Student: The target is a stress responsive alpha/beta barrel protein from Ilumatobacteraceae, possibly just one domain of it: MPFRHVVMFEFDEHVDDEHIERLRDALSALPPEIEEIRSYVHGRDVNISEGNYDYVVVADFDNVHGFIAYRDHPKHVLVIEELIKGHVVNRAAVQYQYGAH

The starting nanobody, numbered sequentially along its chain: QVQLVESGGGLVQAGGSLRLSCAASGIDFDGVRVGWYRQAPGKERELVAGIVLANGFTYYADSVKGRFTISRDNAKNTVYLQMNSLKPEDTAVYYCAADENEGILEDYWGQGTQVTVSS

Predicted starting complex, target first:
């Protein structure tokens, strides 16, 4: 059953525009390296509404096993360790299954 | 309740070796990442090495590559950090941390073990 992973980050005050650009580029480089990813969209908040998180990733997989392979994939792990961990003050996530009715 | 307990720290001369242990209880090791972090006086905590327990993938800070090795013993729920060719710059409190959710926020931290490398 198709599986969608949605995660949002709130960054600390030390994350600047250059950091966000590096993160965007690193995340965009993951789909060519991780064959289990079926859809991968991400972006920073545009600050139209107050109180939003700063960045979102929406990742789709054929099933939960595809998500687990992505979660534990060396390239994804390194993006987290280099660009996300230590810079995030809040995380929120939802995972759900979807597909044909 | 989840506990992480570090051990193996101490005083060692430059060029020496130490092996740190991180014993975990109350957590299922198969679903987690474990990392070693260190904090020297007046500095921010920094990653030293990490391991994804499900597939054995390891990663290291550039400053320790080739000198330190992270490994695991799943039967003992223990992760090790073998530290070789120690330098005075490696002097710090070493912490073990674990997380269950993509590694974005560490869910659990140990209390730390002191490593002091004398010249």
């Amino acid at each position: 059953m198709p599986f969608r992973h949605v995660v949002m980050f709130e960054f600390d005050e030390h994350v600047d525009d250059e950091h966000i650009e590096r993160l965007r580029d690193a995340l965009s480089a993951l789909p060519p390296e991780i064959e289990e990813i079926r859809s991968y969209v991400h972006g920073r908040d545009v600050n139209i509404s107050e109180g939003n998180y700063d960045y979102v990733v929406v990742a789709d997989f054929d099933n939960v096993h595809g998500f687990i392979a992505y979660r534990d994939h060396p390239k994804h792990v390194l993006v987290i360790e280099e660009l996300i961990k230590g810079h995030v003050v809040n995380r929120a996530a939802v995972q759900y299954q979807y597909g044909a009715h | 309740q989840v506990q992480l307990v570090e051990s193996g720290g101490g005083l060692v001369q430059a060029g020496g070796s130490l092996r740190l242990s991180c014993a975990a209880s109350g957590i299922d090791f198969d679903g987690v990442r474990v990392g070693w972090y260190r904090q020297a006086p007046g500095k921010e905590r920094e990653l030293v090495a990490g391991i994804v327990l499900a597939n054995g993938f390891t990663y290291y800070a550039d400053s320790v590559k080739g000198r330190f090795t992270i490994s695991r013993d799943n039967a003992k729920n223990t992760v090790y950090l073998q530290m070789n060719s120690l330098k005075p710059e490696d002097t710090a409190v070493y912490y073990c941390a674990a997380d269950e959710n993509e590694g974005i926020l560490e869910d659990y931290w140990g209390q730390g073990t002191q490593v002091t490398v004398s010249s």

All structures and outcomes here come from computational prediction rather than measurement.

In the binder's CDR3, D99 forms a salt bridge with target K85. Does the D99L variant lose or gain affinity?

Tutor: It gains a great deal of predicted affinity and becomes the best design so far. Leucine rests against K85, and the interface shifts: binder R33 pairs with target E81, and binder D30 with target R71. Removing the acid may free R33 to find that partner.

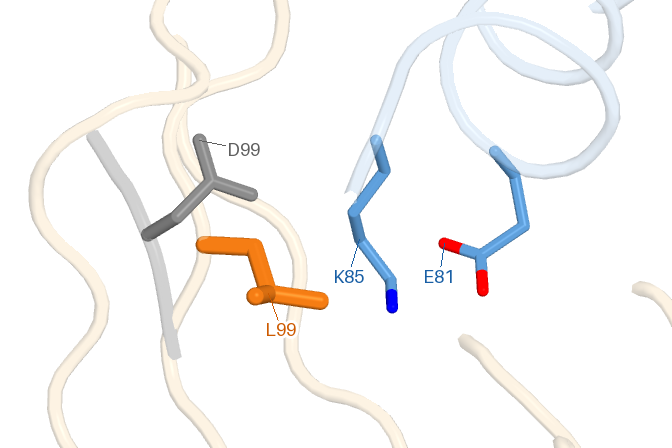
D99L near target E81 and K85, with the old binder laid onto the new pose, the old side chain gray, the new one orange and target residues blue. Each close-up shows one of several predicted models, with close polar atoms joined by dashes; some don't hold up in repeat predictions, and the text doesn't count them.

Student: V52 in CDR2 touches target V77, while N101 in CDR3 touches target R71 and V77 and hydrogen-bonds to D72. Do V52I and N101L together make the binder stick better?

Tutor: No, predicted binding worsens, so neither is kept. I52 reaches target D72 as well as V77, while L101 contacts R71 and D72 without the hydrogen bond. Binder F57 also leaves target L78. Either change could be responsible.

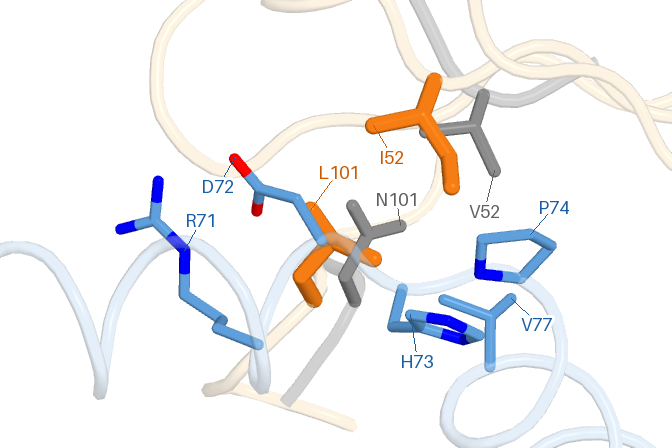
V52I and N101L near target R71, D72 and V77.

Student: In CDR3, E102 lies against target R71 and salt-bridges R91, while G103 has no steady contact. Are E102D and G103N likely to reinforce the interaction?

Tutor: Yes, the prediction improves, making this the best design so far. D102 keeps those contacts and adds hydrogen bonds to target Q95 and, through the backbone, R91. N103 also leans on R91. The loop may fit the target's strands more closely, though neither change can take sole credit.

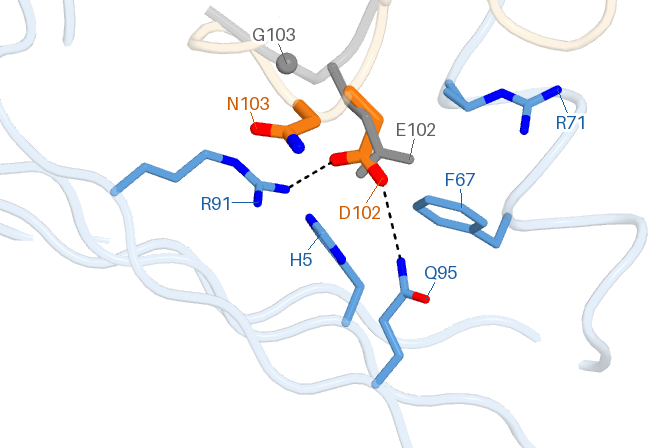
E102D and G103N near target R71, R91 and Q95.

Student: R33 in CDR1 forms a salt bridge with target E81. How does R33Y change affinity?

Tutor: It probably lowers it sharply, and is dropped. The prediction cannot place the binder reliably, so new contacts are unknown. Tyrosine lacks the positive charge that complements E81, which may contribute.

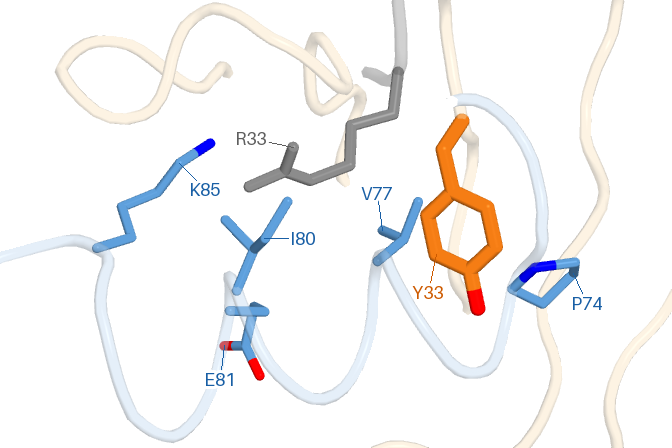
R33Y near target V77, E81 and K85.

Student: Binder N103 rests against target R91. Does N103R lose or gain affinity?

Tutor: Neither, in the prediction, so N103 stays. Arginine also lies along R91, while binder D102 loses its hydrogen bond to target Q95. The position seems tolerant, even of a positive charge beside another.

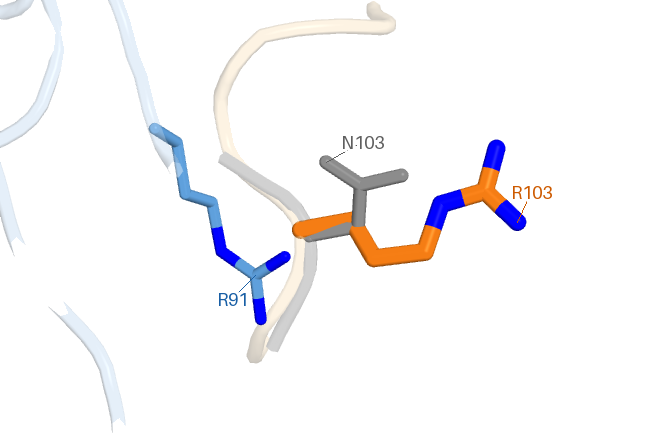
N103R beside target R91.

Student: G31 in CDR1 only grazes target R71 and D72, while binder D102 engages R71, R91 and Q95. Do G31L and D102F make the binder stick better?

Tutor: No, predicted binding is far worse, and both are discarded. L31 just brushes R71, binder D30 loses its salt bridge there, and F102 retains only the backbone bond to R91. Removing an acid from between target arginines is a plausible cost, but the changes are not separated here.

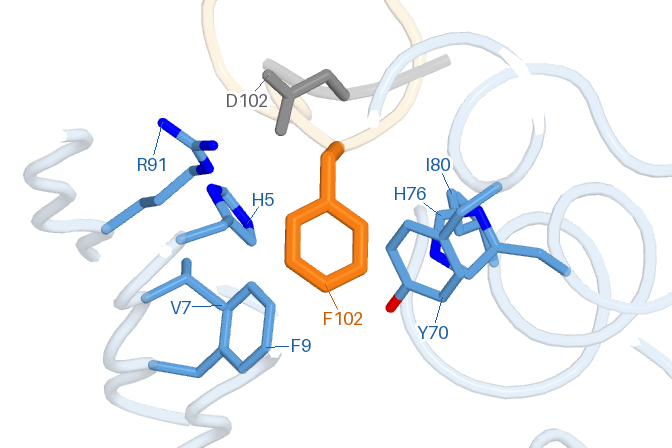
D102F near target H5, F9, Y70 and R91.

Student: Is R33I, replacing the binder's partner for target E81, likely to reinforce the interaction?

Tutor: No, it is likely to undermine it severely, and R33 stays. No dependable binding arrangement emerges. Isoleucine is short and nonpolar, so it presumably offers the glutamate nothing.

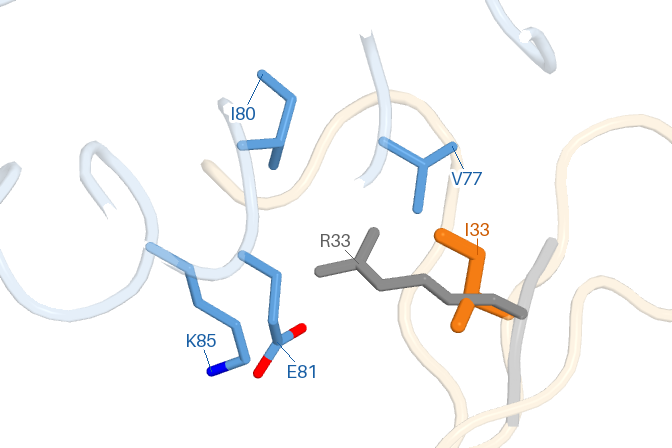
R33I near target E81 and K85, with the variant laid onto the earlier design's pose.

Student: Y59 in CDR2 covers V77, L78 and E81 on a target helix. How does Y59V change affinity?

Tutor: It probably lowers it greatly, so tyrosine remains. V59 touches only target P74, while binder V52 leaves V77 and F57 leaves L78. Valine seems unable to cover this largely hydrophobic patch as a broad ring does.

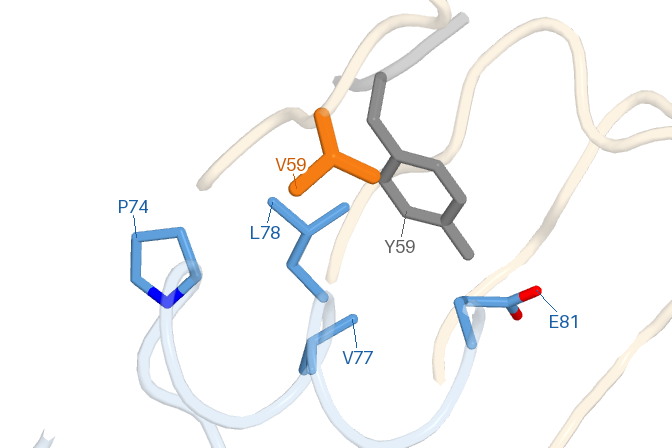
Y59V near target P74, V77, L78 and E81.

Student: Binder G31 sits at the fringe of target R71 and D72. Does G31Q lose or gain affinity?

Tutor: It loses a lot of predicted affinity and is set aside. Glutamine hardly meets R71, binder D30 trades its salt bridge with R71 for a backbone hydrogen bond, and binder N101 leaves target V77. The loop may be disturbed, but these shifts do not clearly explain so large a loss.

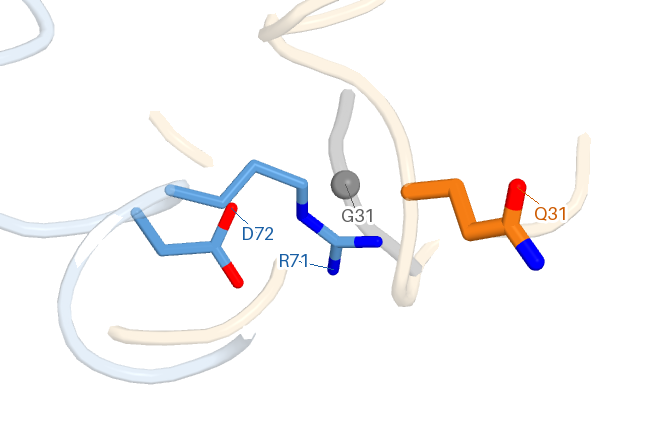
G31Q near target R71 and D72.

Student: R33K keeps a positive charge where the binder salt-bridges target E81. Does it stick better?

Tutor: No, predicted binding is far worse, again without a trustworthy placement, so arginine stays. With tyrosine, isoleucine and lysine all faring badly, charge alone seems insufficient. Arginine's reach and its flat, hydrogen-bonding tip probably matter.

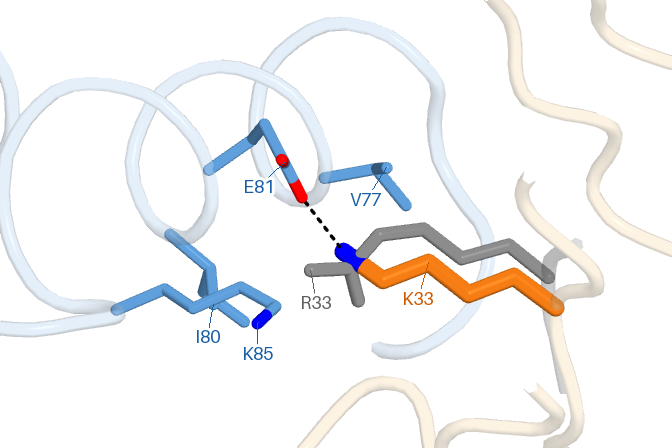
R33K near target V77, E81 and K85.

Student: F57 in CDR2 lies against target P74 and L78. Is F57H likely to reinforce the interaction?

Tutor: No, it likely undermines it, and is not kept. Histidine holds P74 but loses L78, and binder V52 slips off target V77. A smaller, more polar ring probably suits these oily side chains less well.

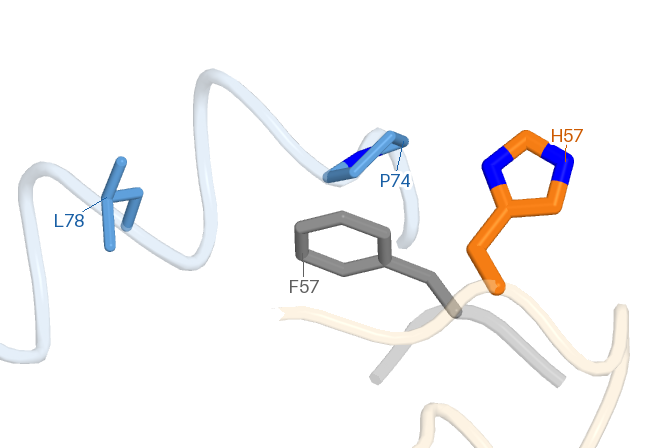
F57H near target P74 and L78.

Student: How does Y59L, replacing the binder's ring over target V77, L78 and E81, change affinity?

Tutor: It probably lowers it steeply, and Y59 stays. Leucine contacts only V77, and binder F57 again loses L78. As with valine, being hydrophobic seems insufficient; tyrosine may also support the neighboring ring.

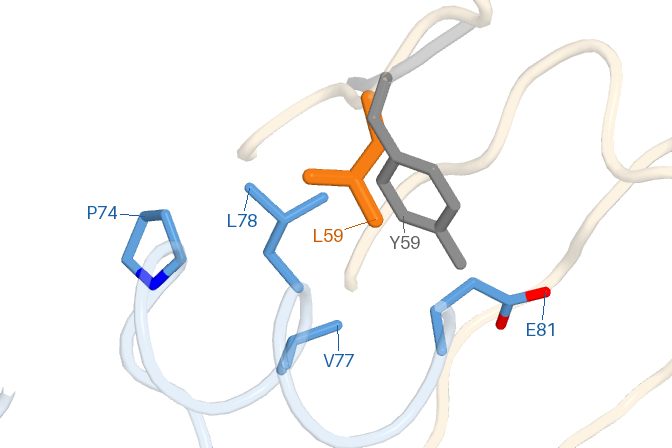
Y59L near target V77, L78 and E81.

Student: A54 in CDR2 has only a glancing contact with target D72. Does A54N lose or gain affinity?

Tutor: The prediction shows neither, so alanine remains. N54 hydrogen-bonds to D72, while binder D102 loses its bond to target Q95. These may offset each other, or a bond at the edge may add little over bonding to water.

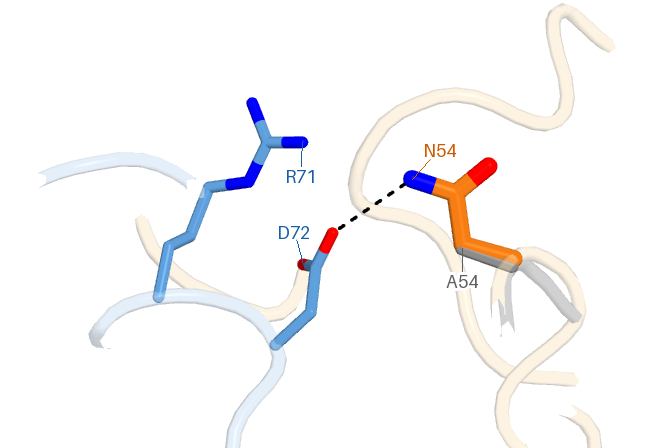
A54N near target R71 and D72.

Student: Binder N101 touches target R71 and V77 and hydrogen-bonds to D72. Does N101L alone make the binder stick better?

Tutor: Yes, it improves predicted binding, giving a new best design so far. Leucine gives up the hydrogen bond but nestles against all three residues, and binder F57 gains contact with V77. Nonpolar packing probably suits this spot. That casts suspicion on V52I in the earlier pair, although positions 102 and 103 have changed since.

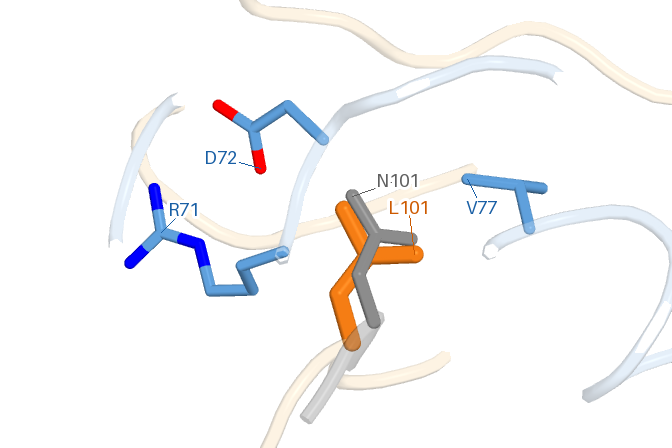
N101L near target R71, D72 and V77.

Student: D30 in CDR1 salt-bridges target R71 but sits near the like-charged D72. Binder F57 covers target P74, V77 and L78. Are D30I and F57R likely to reinforce the interaction?

Tutor: No, they likely undermine it, and both are dropped. I30 scarcely reaches R71, and R57 contacts target H73 and P74 instead of V77 and L78. Uncovering that hydrophobic patch would echo F57H, but either change could contribute.

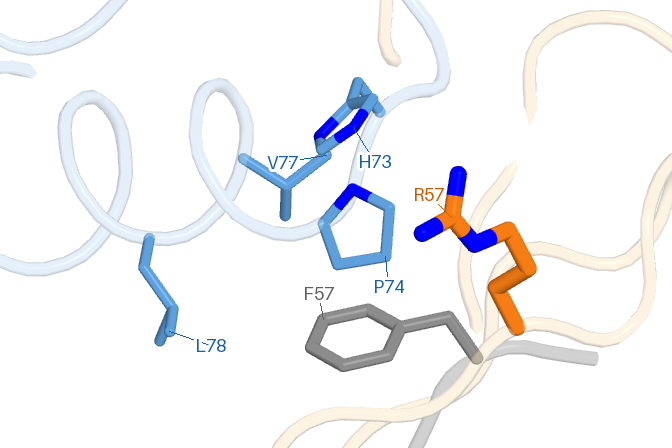
F57R near target H73, P74, V77 and L78.

Student: How does D30S, replacing the binder's acid beside target R71 and D72, change affinity?

Tutor: It probably leaves it unchanged, so D30 stays. Serine only skims R71, and losing attraction to R71 may be balanced by losing repulsion from D72. This points toward F57R as the previous variant's problem, though isoleucine need not behave like serine.

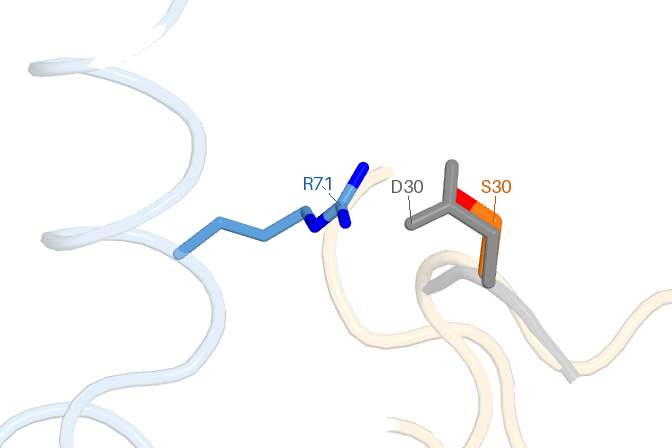
D30S beside target R71.

Student: Binder G31 makes only faint contact with target R71 and D72. Does G31L alone lose or gain affinity?

Tutor: Neither, as predicted, and glycine is retained. Leucine just brushes R71, and binder D30 swaps its salt bridge for a backbone bond. That swap also accompanied G31Q, so it hardly explains that loss, and glycine is not indispensable here. D102F now looks the likelier problem in the earlier pair, although both earlier variants lacked L101.

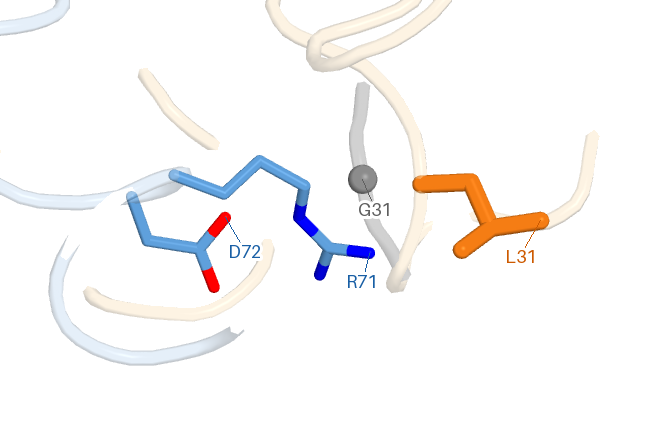
G31L near target R71 and D72.

Student: Binder Y59 now touches target V77 and L78, and D102 engages target R71, R91 and Q95. Do Y59W and D102E make the binder stick better?

Tutor: No, predicted binding is far worse, so neither is kept. W59 still covers V77 and L78, but binder R33 and Y37 lose packing against target E81. E102 touches target F67 and salt-bridges R71 instead of R91, losing Q95. The bulkier ring or the longer acid could be shifting the fit.

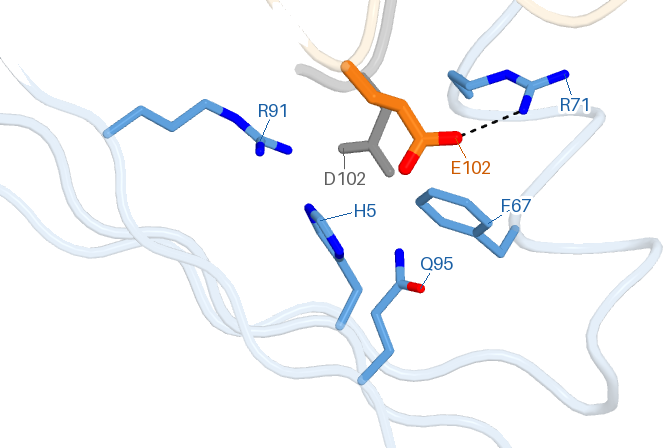
D102E near target F67, R71, R91 and Q95.

Student: Which design is best overall?

Tutor: The one carrying D99L, N101L, E102D and G103N, predicted to bind far better than the start, with a confidently modelled interface: QVQLVESGGGLVQAGGSLRLSCAASGIDFDGVRVGWYRQAPGKERELVAGIVLANGFTYYADSVKGRFTISRDNAKNTVYLQMNSLKPEDTAVYYCAALELDNILEDYWGQGTQVTVSS

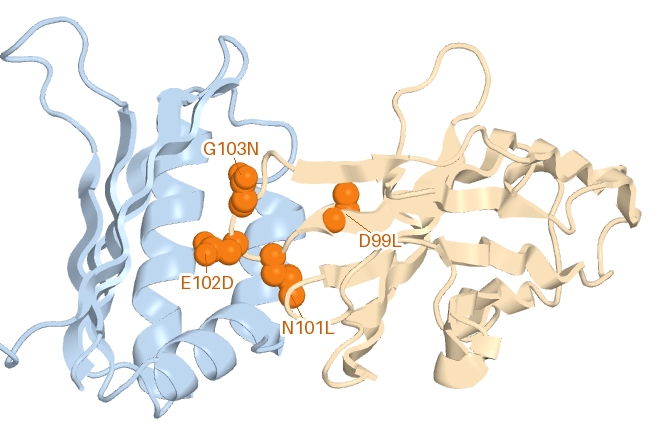
The whole final complex, with the target pale blue, the binder pale orange and side chains that differ from the start as orange spheres.

Student: What does this target want from a binder?

Tutor: The predictions favor arginine at binder position 33, paired with target E81, and the aromatic F57 and Y59 over the helical patch of target P74, V77 and L78, with V52 alongside. In CDR3 they favor leucine over the original polar residues at 99 and 101. They also favor aspartate at 102, facing target R91, though it was introduced together with N103.

Binder I104 and L105 cover the target around F9, I80, I84 and V88, Y37 hydrogen-bonds to target E81, and D107 salt-bridges target K85, but these positions were never varied.

The predictions argue against replacing R33, even with lysine, against trading the rings at 57 and 59 for smaller or more polar side chains, and against glutamine at 31. Isoleucine at 52, tryptophan at 59 and larger residues at 102 are suspect only from paired changes. The single changes at binder positions 30, 54 and 103 make little predicted difference, even when they add a hydrogen bond or remove a salt bridge.